The target is a MerR family transcriptional regulator from Clostridia.

Target sequence: MNLKIKEIADLTGVTVRTLHYYDEIGLLKPGVVTETGYRLYNEDNLELLQQILFFRELDFPLIEIKEIVTSPFFDKAKALQKHRELLLKKRERLNNLINLTEKTLKGESTMSFKEFDMTEIEESMKEYAEEVQERWGNTQAYAQSRKRTSSYNKEQWAQIDAEVKGIFRTFADLSSQGLSPGSEQAQAAVKSWQNCISNHFYTCGDEMLASLGMMYTEDERFRKNLDEFGDGTAQFMSKSIEIYCTGR

Starting minibinder: SKQKVQYLMQEVLAEVLDFNEEEFDEAMEEVKEEFLDLGVSEEEYEDIKETHRRIMREFHRRRRQ

Modelled complex:
Amino acid sequence: MNLKIKEIADLTGVTVRTLHYYDEIGLLKPGVVTETGYRLYNEDNLELLQQILFFRELDFPLIEIKEIVTSPFFDKAKALQKHRELLLKKRERLNNLINLTEKTLKGESTMSFKEFDMTEIEESMKEYAEEVQERWGNTQAYAQSRKRTSSYNKEQWAQIDAEVKGIFRTFADLSSQGLSPGSEQAQAAVKSWQNCISNHFYTCGDEMLASLGMMYTEDERFRKNLDEFGDGTAQFMSKSIEIYCTGR
Amino acid sequence: SKQKVQYLMQEVLAEVLDFNEEEFDEAMEEVKEEFLDLGVSEEEYEDIKETHRRIMREFHRRRRQ
Repeated sequence: MNLKIKEIADLTGVTVRTLHYYDEIGLLKPGVVTETGYRLYNEDNLELLQQILFFRELDFPLIEIKEIVTSPFFDKAKALQKHRELLLKKRERLNNLINLTEKTLKGESTMSFKEFDMTEIEESMKEYAEEVQERWGNTQAYAQSRKRTSSYNKEQWAQIDAEVKGIFRTFADLSSQGLSPGSEQAQAAVKSWQNCISNHFYTCGDEMLASLGMMYTEDERFRKNLDEFGDGTAQFMSKSIEIYCTGR
Repeated sequence: SKQKVQYLMQEVLAEVLDFNEEEFDEAMEEVKEEFLDLGVSEEEYEDIKETHRRIMREFHRRRRQ
């Protein structure tokens, strides 16, 4: 079954403009684009669109929906089970709000506000989003880092910056003391740096760390920034990382 | 800020490190606007891109040994 864009729009209630936008941002790509430019949507496209619409009913942002449904670890059956669970919670909340409205219409003086509490639903949505992104994000460092860093406020960024600069200062101090890049102190500093990246940005294994160590001397912006802490800091840090990654 | 550019460079390297040349080119084009929004000039962006490419190529060279 291959539907033209107007046909899928009529079937699903989604506008043609929305379907164009979903294609543009890579959220829902048609199965085929003909030589004349017509978008054709197949059964797999319809199943994906239904998943997208479920996430939209649960108020997930489009960016988050895209990350979830494009993951190679996305499990449609588990997603449907979670959609059902969350929709049942939303139904219960709506029933409670309807009951409060009916009491108010009858003139019953009820100053109850617990029916507006979204806490349980919001916590469950957050847990689900985290579960899906954790499975996928642990294998894509960039996506993991983007999720983490988008949530940091200015105070959290200041703390991260201070930790990063403190580690750079440690490398500079060790270098100025004449310690070897292979020394116990230098190697412990490398481990601290690896943990810093893993705690704040993305899971940083030894191969990734070795490549970062190359960047610190290959890029003049990094080299100059590190060397502001002390002459030769970038080279010392890069060499310390190299020893760490090859000796493990 | 300069610090945010460095964080983005580290993030992007993590994405592209295991890519082939075609995947690399596509990924770098997608992140170009992010660098420009942080105040990186187009000339500086090209330098950043080439640094990432050299590191990616060295990563693949080391794996072949």

All structures and outcomes here are computed predictions, plausible but untested by experiment.

## Variant 1

Q: In the starting binder, our first template, Phe59 rests on target Glu207 and Arg62 grazes target Met214. What does F59Y/R62L do in helix 3?

A: Predicted affinity falls sharply. No reliable pose emerges, so contacts cannot show which change is responsible.

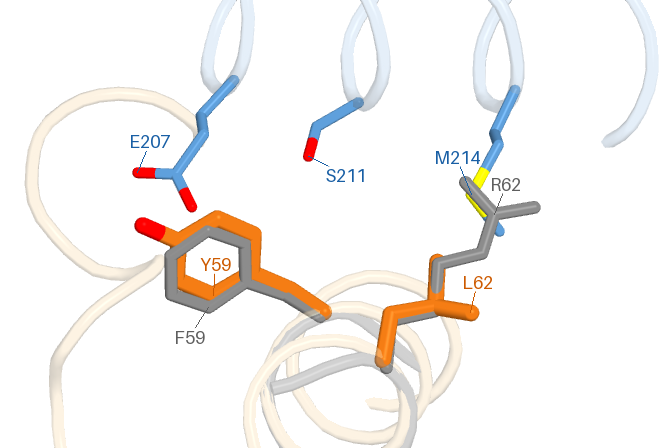
F59Y/R62L laid onto the template's pose near Glu207, Ser211 and Met214, with old side chains gray, new ones orange and target residues blue. These views use one predicted model apiece and draw its polar contacts as dashes; the text follows the consensus of the predictions, so the two can differ.

## Variant 2

Q: Asp47 in helix 3 only just reaches target Arg221. Does lengthening it with D47E matter?

A: Predicted affinity holds steady, and the template stays. Glu47 forms a salt bridge with Arg221, but binder Gln6 loses its hydrogen bond to that residue's backbone, perhaps offsetting the gain.

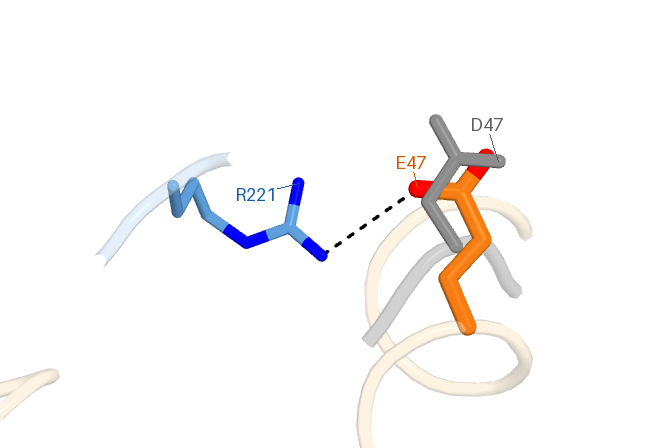
D47E beside target Arg221.

## Variant 3

Q: Glu44, also in helix 3, brushes target Arg221. What follows from E44P?

A: Predicted affinity falls steeply, leaving the pose uncertain. Proline lacks a backbone hydrogen-bond donor and probably disturbs the helix.

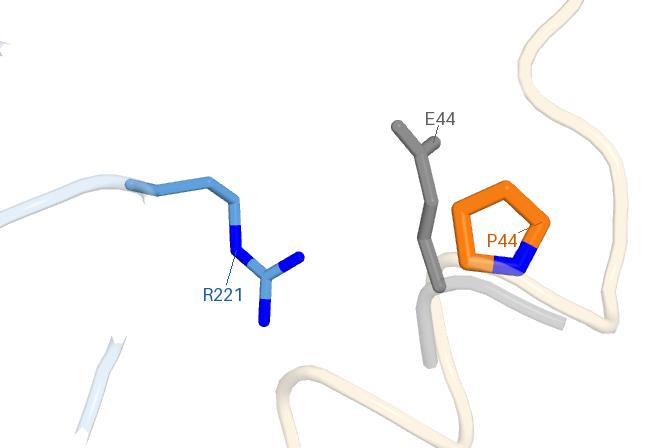
E44P laid onto the template's pose near target Arg221.

## Variant 4

Q: Ala14 in helix 1 sits against target Tyr202 and Met208, and Ile55 in helix 3 against target Ser211, Met214 and Met215. How does A14Y/I55F fare?

A: There is a large fall in predicted affinity, with no dependable placement. Either ring may be too bulky for its site.

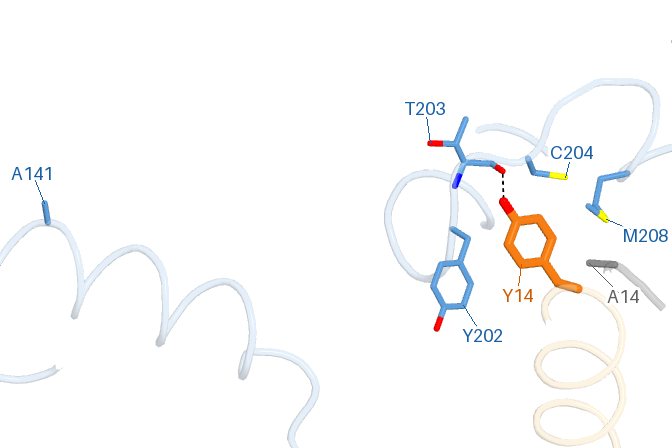
A14Y among target Ala141, Tyr202 and Met208.

## Variant 5

Q: Binder Tyr7 contacts target Trp157, Val164 and Phe201 and hydrogen-bonds to Asp161. Binder Glu15 and Ile48 touch target Tyr142 and Arg221, respectively. What about Y7T/E15D/I48V?

A: Predicted affinity falls heavily, and the pose is unresolved. Losing tyrosine's broad ring is a plausible cause, although all three side chains shrink.

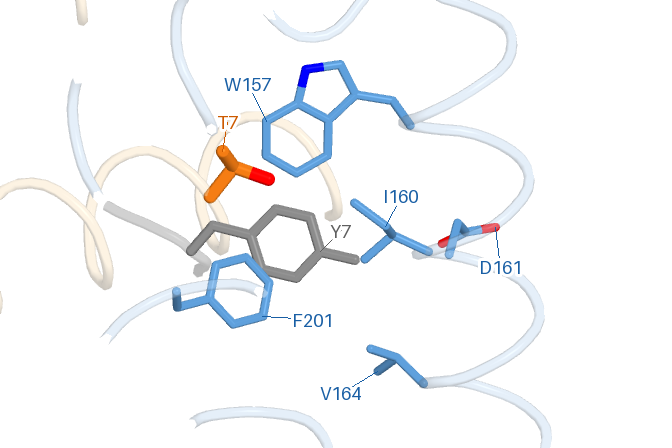
Y7T near target Trp157, Asp161, Val164 and Phe201.

## Variant 6

Q: Binder Leu8 skims target Tyr142, while Ile55 lies on target Ser211, Met214 and Met215. What does L8V/I55E bring?

A: A steep fall in predicted affinity, without a trustworthy pose. Burying a charge against methionines is probably costly, though L8V may contribute.

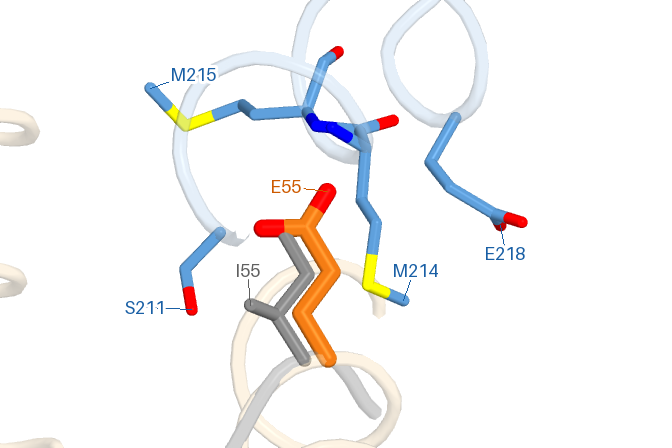
I55E laid onto the template's pose near target Ser211, Met214 and Met215.

## Variant 7

Q: Glu15 in helix 1 leans on target Tyr142. What happens with E15L?

A: Predicted affinity rises sharply, and this becomes the template. Leu15 touches the same tyrosine, suggesting that a nonpolar side chain suits the ring better than a carboxylate, which is costly to pull from water.

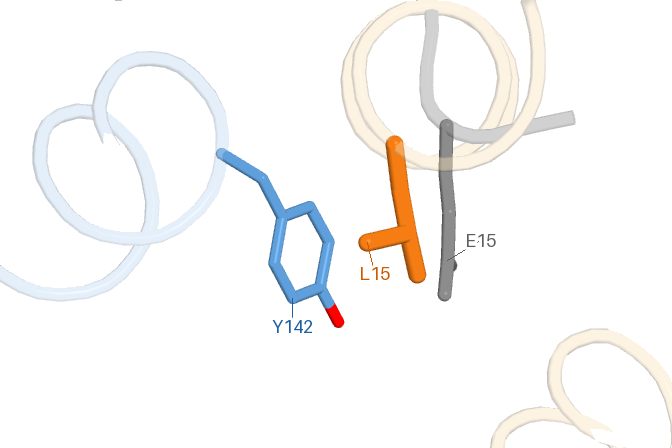
E15L beside target Tyr142.

## Variant 8

Q: Binder Gln6 contacts target Phe222 and hydrogen-bonds to Asn225. Binder Leu15 meets target Tyr142, and loop residue Asp18 grazes target Asn138. How does Q6Y/L15E/D18G compare?

A: Predicted affinity falls. Tyr6 lies against target Arg221, Phe222 and Asn225, Glu15 hydrogen-bonds to the target backbone at Ala141 and Tyr142, and Gly18 makes no lasting contact. Undoing the earlier leucine change probably outweighs the new bonds.

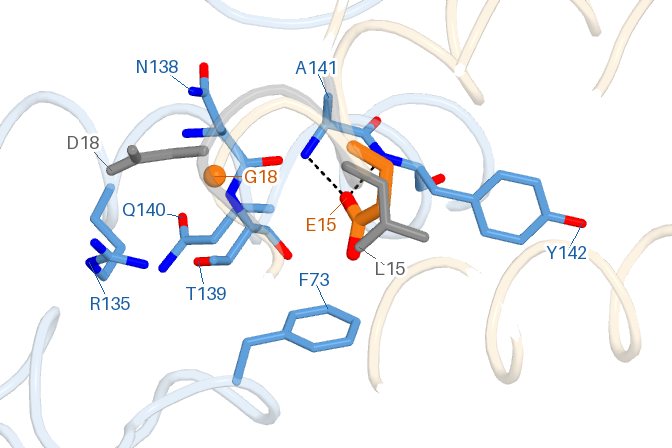
L15E/D18G near target Asn138, Ala141 and Tyr142.

## Variant 9

Q: In helix 1, Lys4 brushes target Trp157, and Gln6 contacts target Phe222 and Asn225. What is the effect of K4R/Q6L?

A: Predicted affinity rises, and both changes join the template. Arg4 rests on Trp157 and forms a salt bridge with target Asp161. Leu6 gives up the Asn225 hydrogen bond but extends its packing to target Arg221, which also gains salt bridges with binder Glu44 and Asp47. Either change could account for the gain.

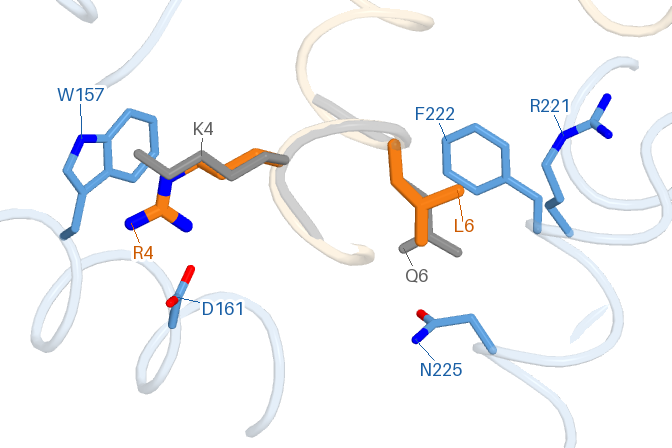
K4R/Q6L with target Trp157, Asp161, Arg221, Phe222 and Asn225.

## Variant 10

Q: Binder Leu6 touches target Arg221, Phe222 and Asn225, Tyr7 occupies the site around target Trp157, and Leu15 now meets target Phe73 and Tyr142. What does L6A/Y7R/L15S do?

A: Predicted affinity falls markedly. Ala6 retains only Phe222, Arg7 loses target Val164 and the Asp161 hydrogen bond, and Ser15 trades its packing for a hydrogen bond to Tyr142's backbone. Reduced nonpolar contact along helix 1 is the likely cost.

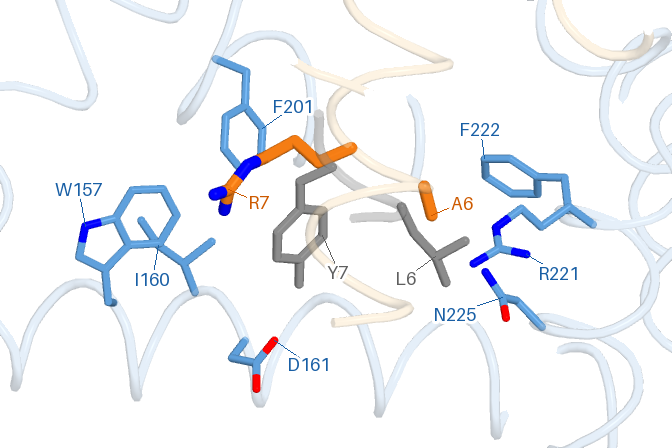
L6A/Y7R near target Trp157, Asp161, Phe201 and Phe222.

## Variant 11

Q: Gln3, early in helix 1, lightly touches target Asp161, Val164 and Asn225. Does Q3M make a difference?

A: Predicted affinity is essentially unchanged, so Gln3 stays. Met3 settles against target Asp161 and Lys165, charged neighbors that may offer methionine little reward.

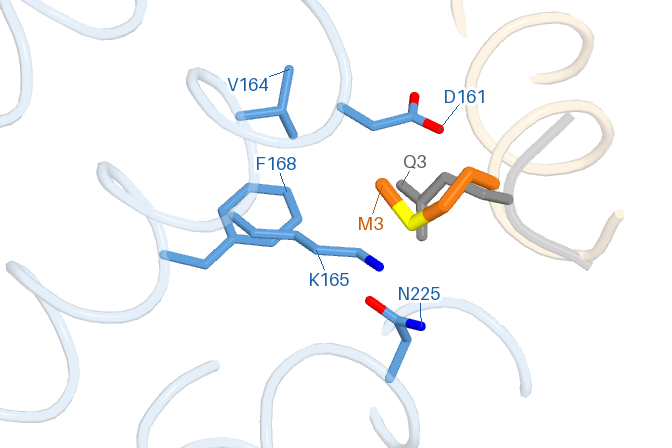
Q3M near target Asp161, Val164 and Lys165.

## Variant 12

Q: Binder Gln10 contacts target Leu212, Met215 and Phe222, with a hydrogen bond to Tyr216 and a backbone hydrogen bond to Tyr202. Binder Asp47 pairs with target Arg221, and Glu58 touches target Met214. What about Q10N/D47Q/E58W?

A: Predicted affinity falls a long way, and no convincing pose remains. The shorter Asn10 might not reach Tyr216, but the lost charge or added bulk in helix 3 could also matter.

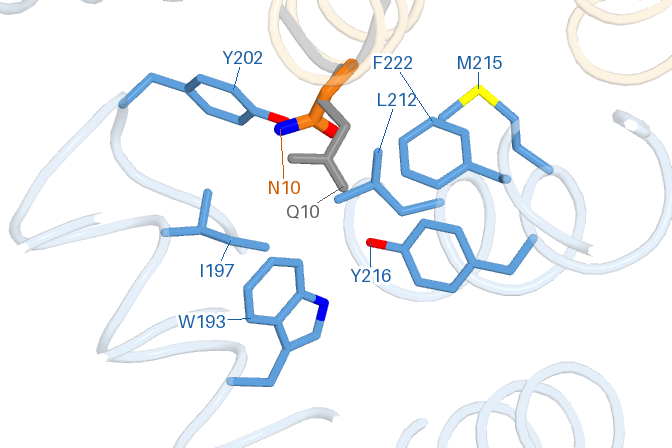
Q10N among target Tyr202, Leu212, Met215, Tyr216 and Phe222.

## Variant 13

Q: Binder Leu6 meets target Arg221, Phe222 and Asn225, while Phe59 rests on target Glu207. Where does L6I/F59Y lead?

A: To a fall in predicted affinity. Ile6 loses Asn225, and Tyr59 only skims target Glu207 and Ser211. Either the altered branching or the added hydroxyl may loosen the fit.

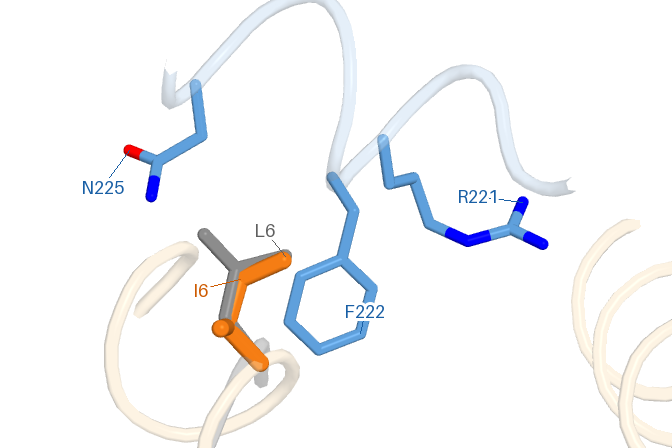
L6I beside target Arg221, Phe222 and Asn225.

## Variant 14

Q: Binder Leu8 grazes target Arg146, Thr51 hydrogen-bonds to target Asp219, and Ile55 contacts target Ser211 and Met215. How does L8F/T51V/I55V fare?

A: Predicted affinity rises, and the template takes all three changes. Phe8 lies against Arg146, Val51 touches Met215 and Asp219 without the hydrogen bond, and Val55 adds target Met214. Aromatic rings pair well with arginine, and small nonpolar groups may suit the methionines, but the contributions cannot be separated.

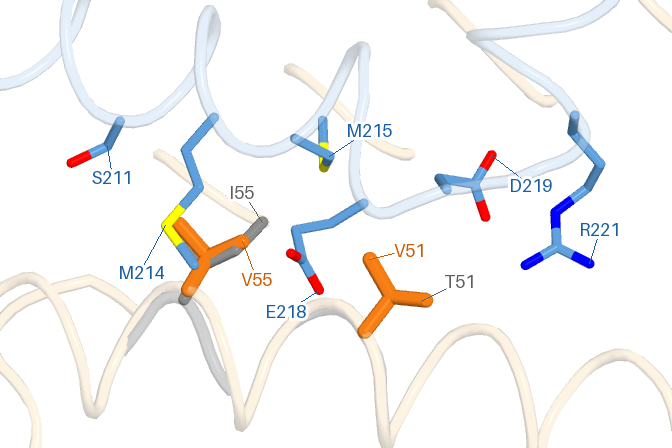
T51V/I55V near target Ser211, Met214, Met215 and Asp219.

## Variant 15

Q: Binder Glu11 hydrogen-bonds to target Ser145 and Thr149 and forms a salt bridge with Arg146. Binder Asp47 and Arg54 pair with target Arg221 and Glu218, respectively. What follows from E11Q/D47L/R54M?

A: Predicted affinity falls sharply, and the binder shifts. Gln11 has no stable partner, while Leu47 and Met54 merely brush target Arg135 and Pro72. The lost charge pairs probably help position the helices.

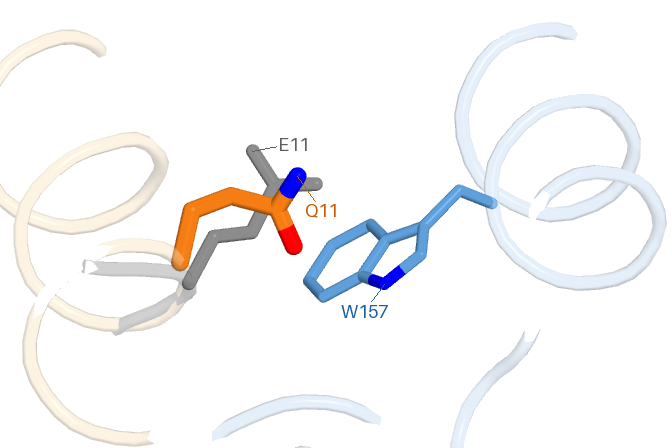
E11Q near target Trp157, with the template laid onto the variant's pose.

## Variant 16

Q: Binder Arg4 and Tyr7 both touch target Trp157, and Leu15 lies against target Phe73 and Tyr142. What happens with R4G/Y7M/L15F?

A: The fall in predicted affinity is large, and the binder cannot be placed reliably. Glycine may weaken helix 1, methionine cannot reproduce tyrosine's bond to target Asp161, and phenylalanine may crowd its site.

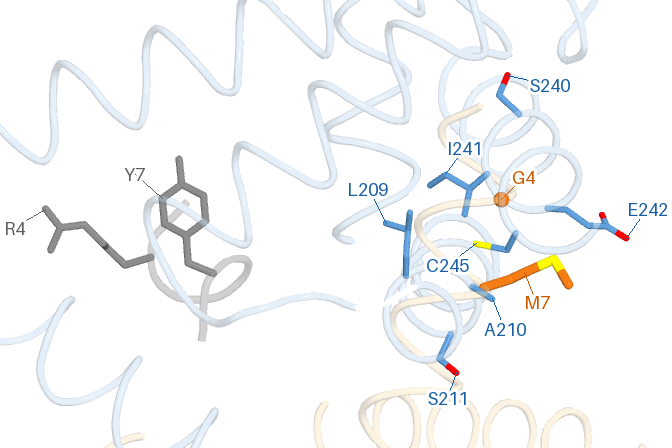
R4G/Y7M laid onto the template's pose, with target Leu209, Ala210, Ser211 and Ile241.

## Variant 17

Q: Binder Leu6 contacts target Arg221, Phe222 and Asn225, Asp47 pairs with that arginine, and His52 grazes target Met215. What does L6Y/D47E/H52F do?

A: Predicted affinity stays about level, and the template is retained. Tyr6 adds a hydrogen bond to Arg221's backbone, Glu47 keeps the salt bridge, and Phe52 rests on Met215. Binder Glu44 loses its hold on Arg221, possibly cancelling these gains.

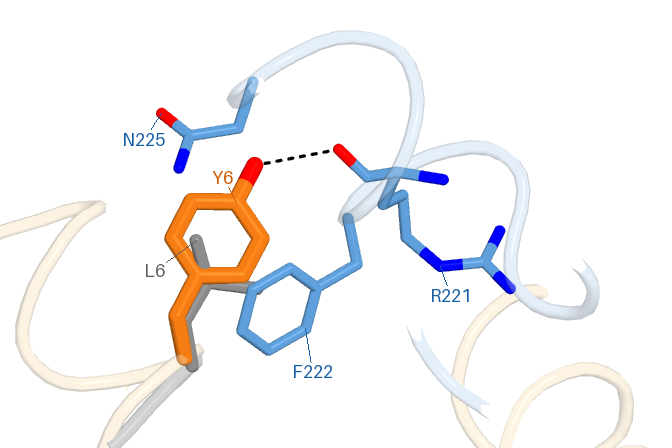
L6Y beside target Arg221, Phe222 and Asn225.

## What this target wants

The best design is variant 14, carrying K4R/Q6L/L8F/E15L/T51V/I55V, with predicted affinity far above that of the starting binder.

Final sequence: SKQRVLYFMQEVLALVLDFNEEEFDEAMEEVKEEFLDLGVSEEEYEDIKEVHRRVMREFHRRRRQ

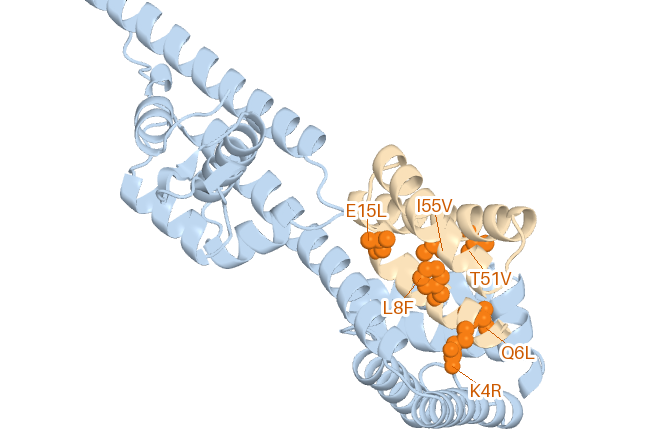
The final complex, with the target pale blue, the binder pale orange and changed side chains as orange spheres.

The predictions favor an interface led by binder helix 1. The clearest lesson is leucine at position 15, against target Phe73 and Tyr142, where one change alone gives a large gain. The best design also keeps Tyr7 against target Trp157 and Phe201, Gln10 bonded to target Tyr216, Glu11 paired with target Arg146, and a small Ala14. Binder Met9, Leu13 and Leu17 cover the patch around target Met208 and Met215, though none is varied.

Arg4, Leu6 and Phe8 are favored as parts of combined changes, and position 6 also appears to tolerate tyrosine. In helix 3, combined changes point to small nonpolar side chains at 51 and 55 over target Met215, flanked by charged partners for target Arg221, Glu218 and Glu207.

The predictions disfavor proline at binder position 44. Less certainly, since these changes come in groups, they disfavor replacing Tyr7, shortening Gln10, enlarging Ala14, putting a ring or charge at 55, using tyrosine at 59, and removing several salt bridges together. Extra contacts at positions 3 or 47 do not by themselves raise predicted affinity.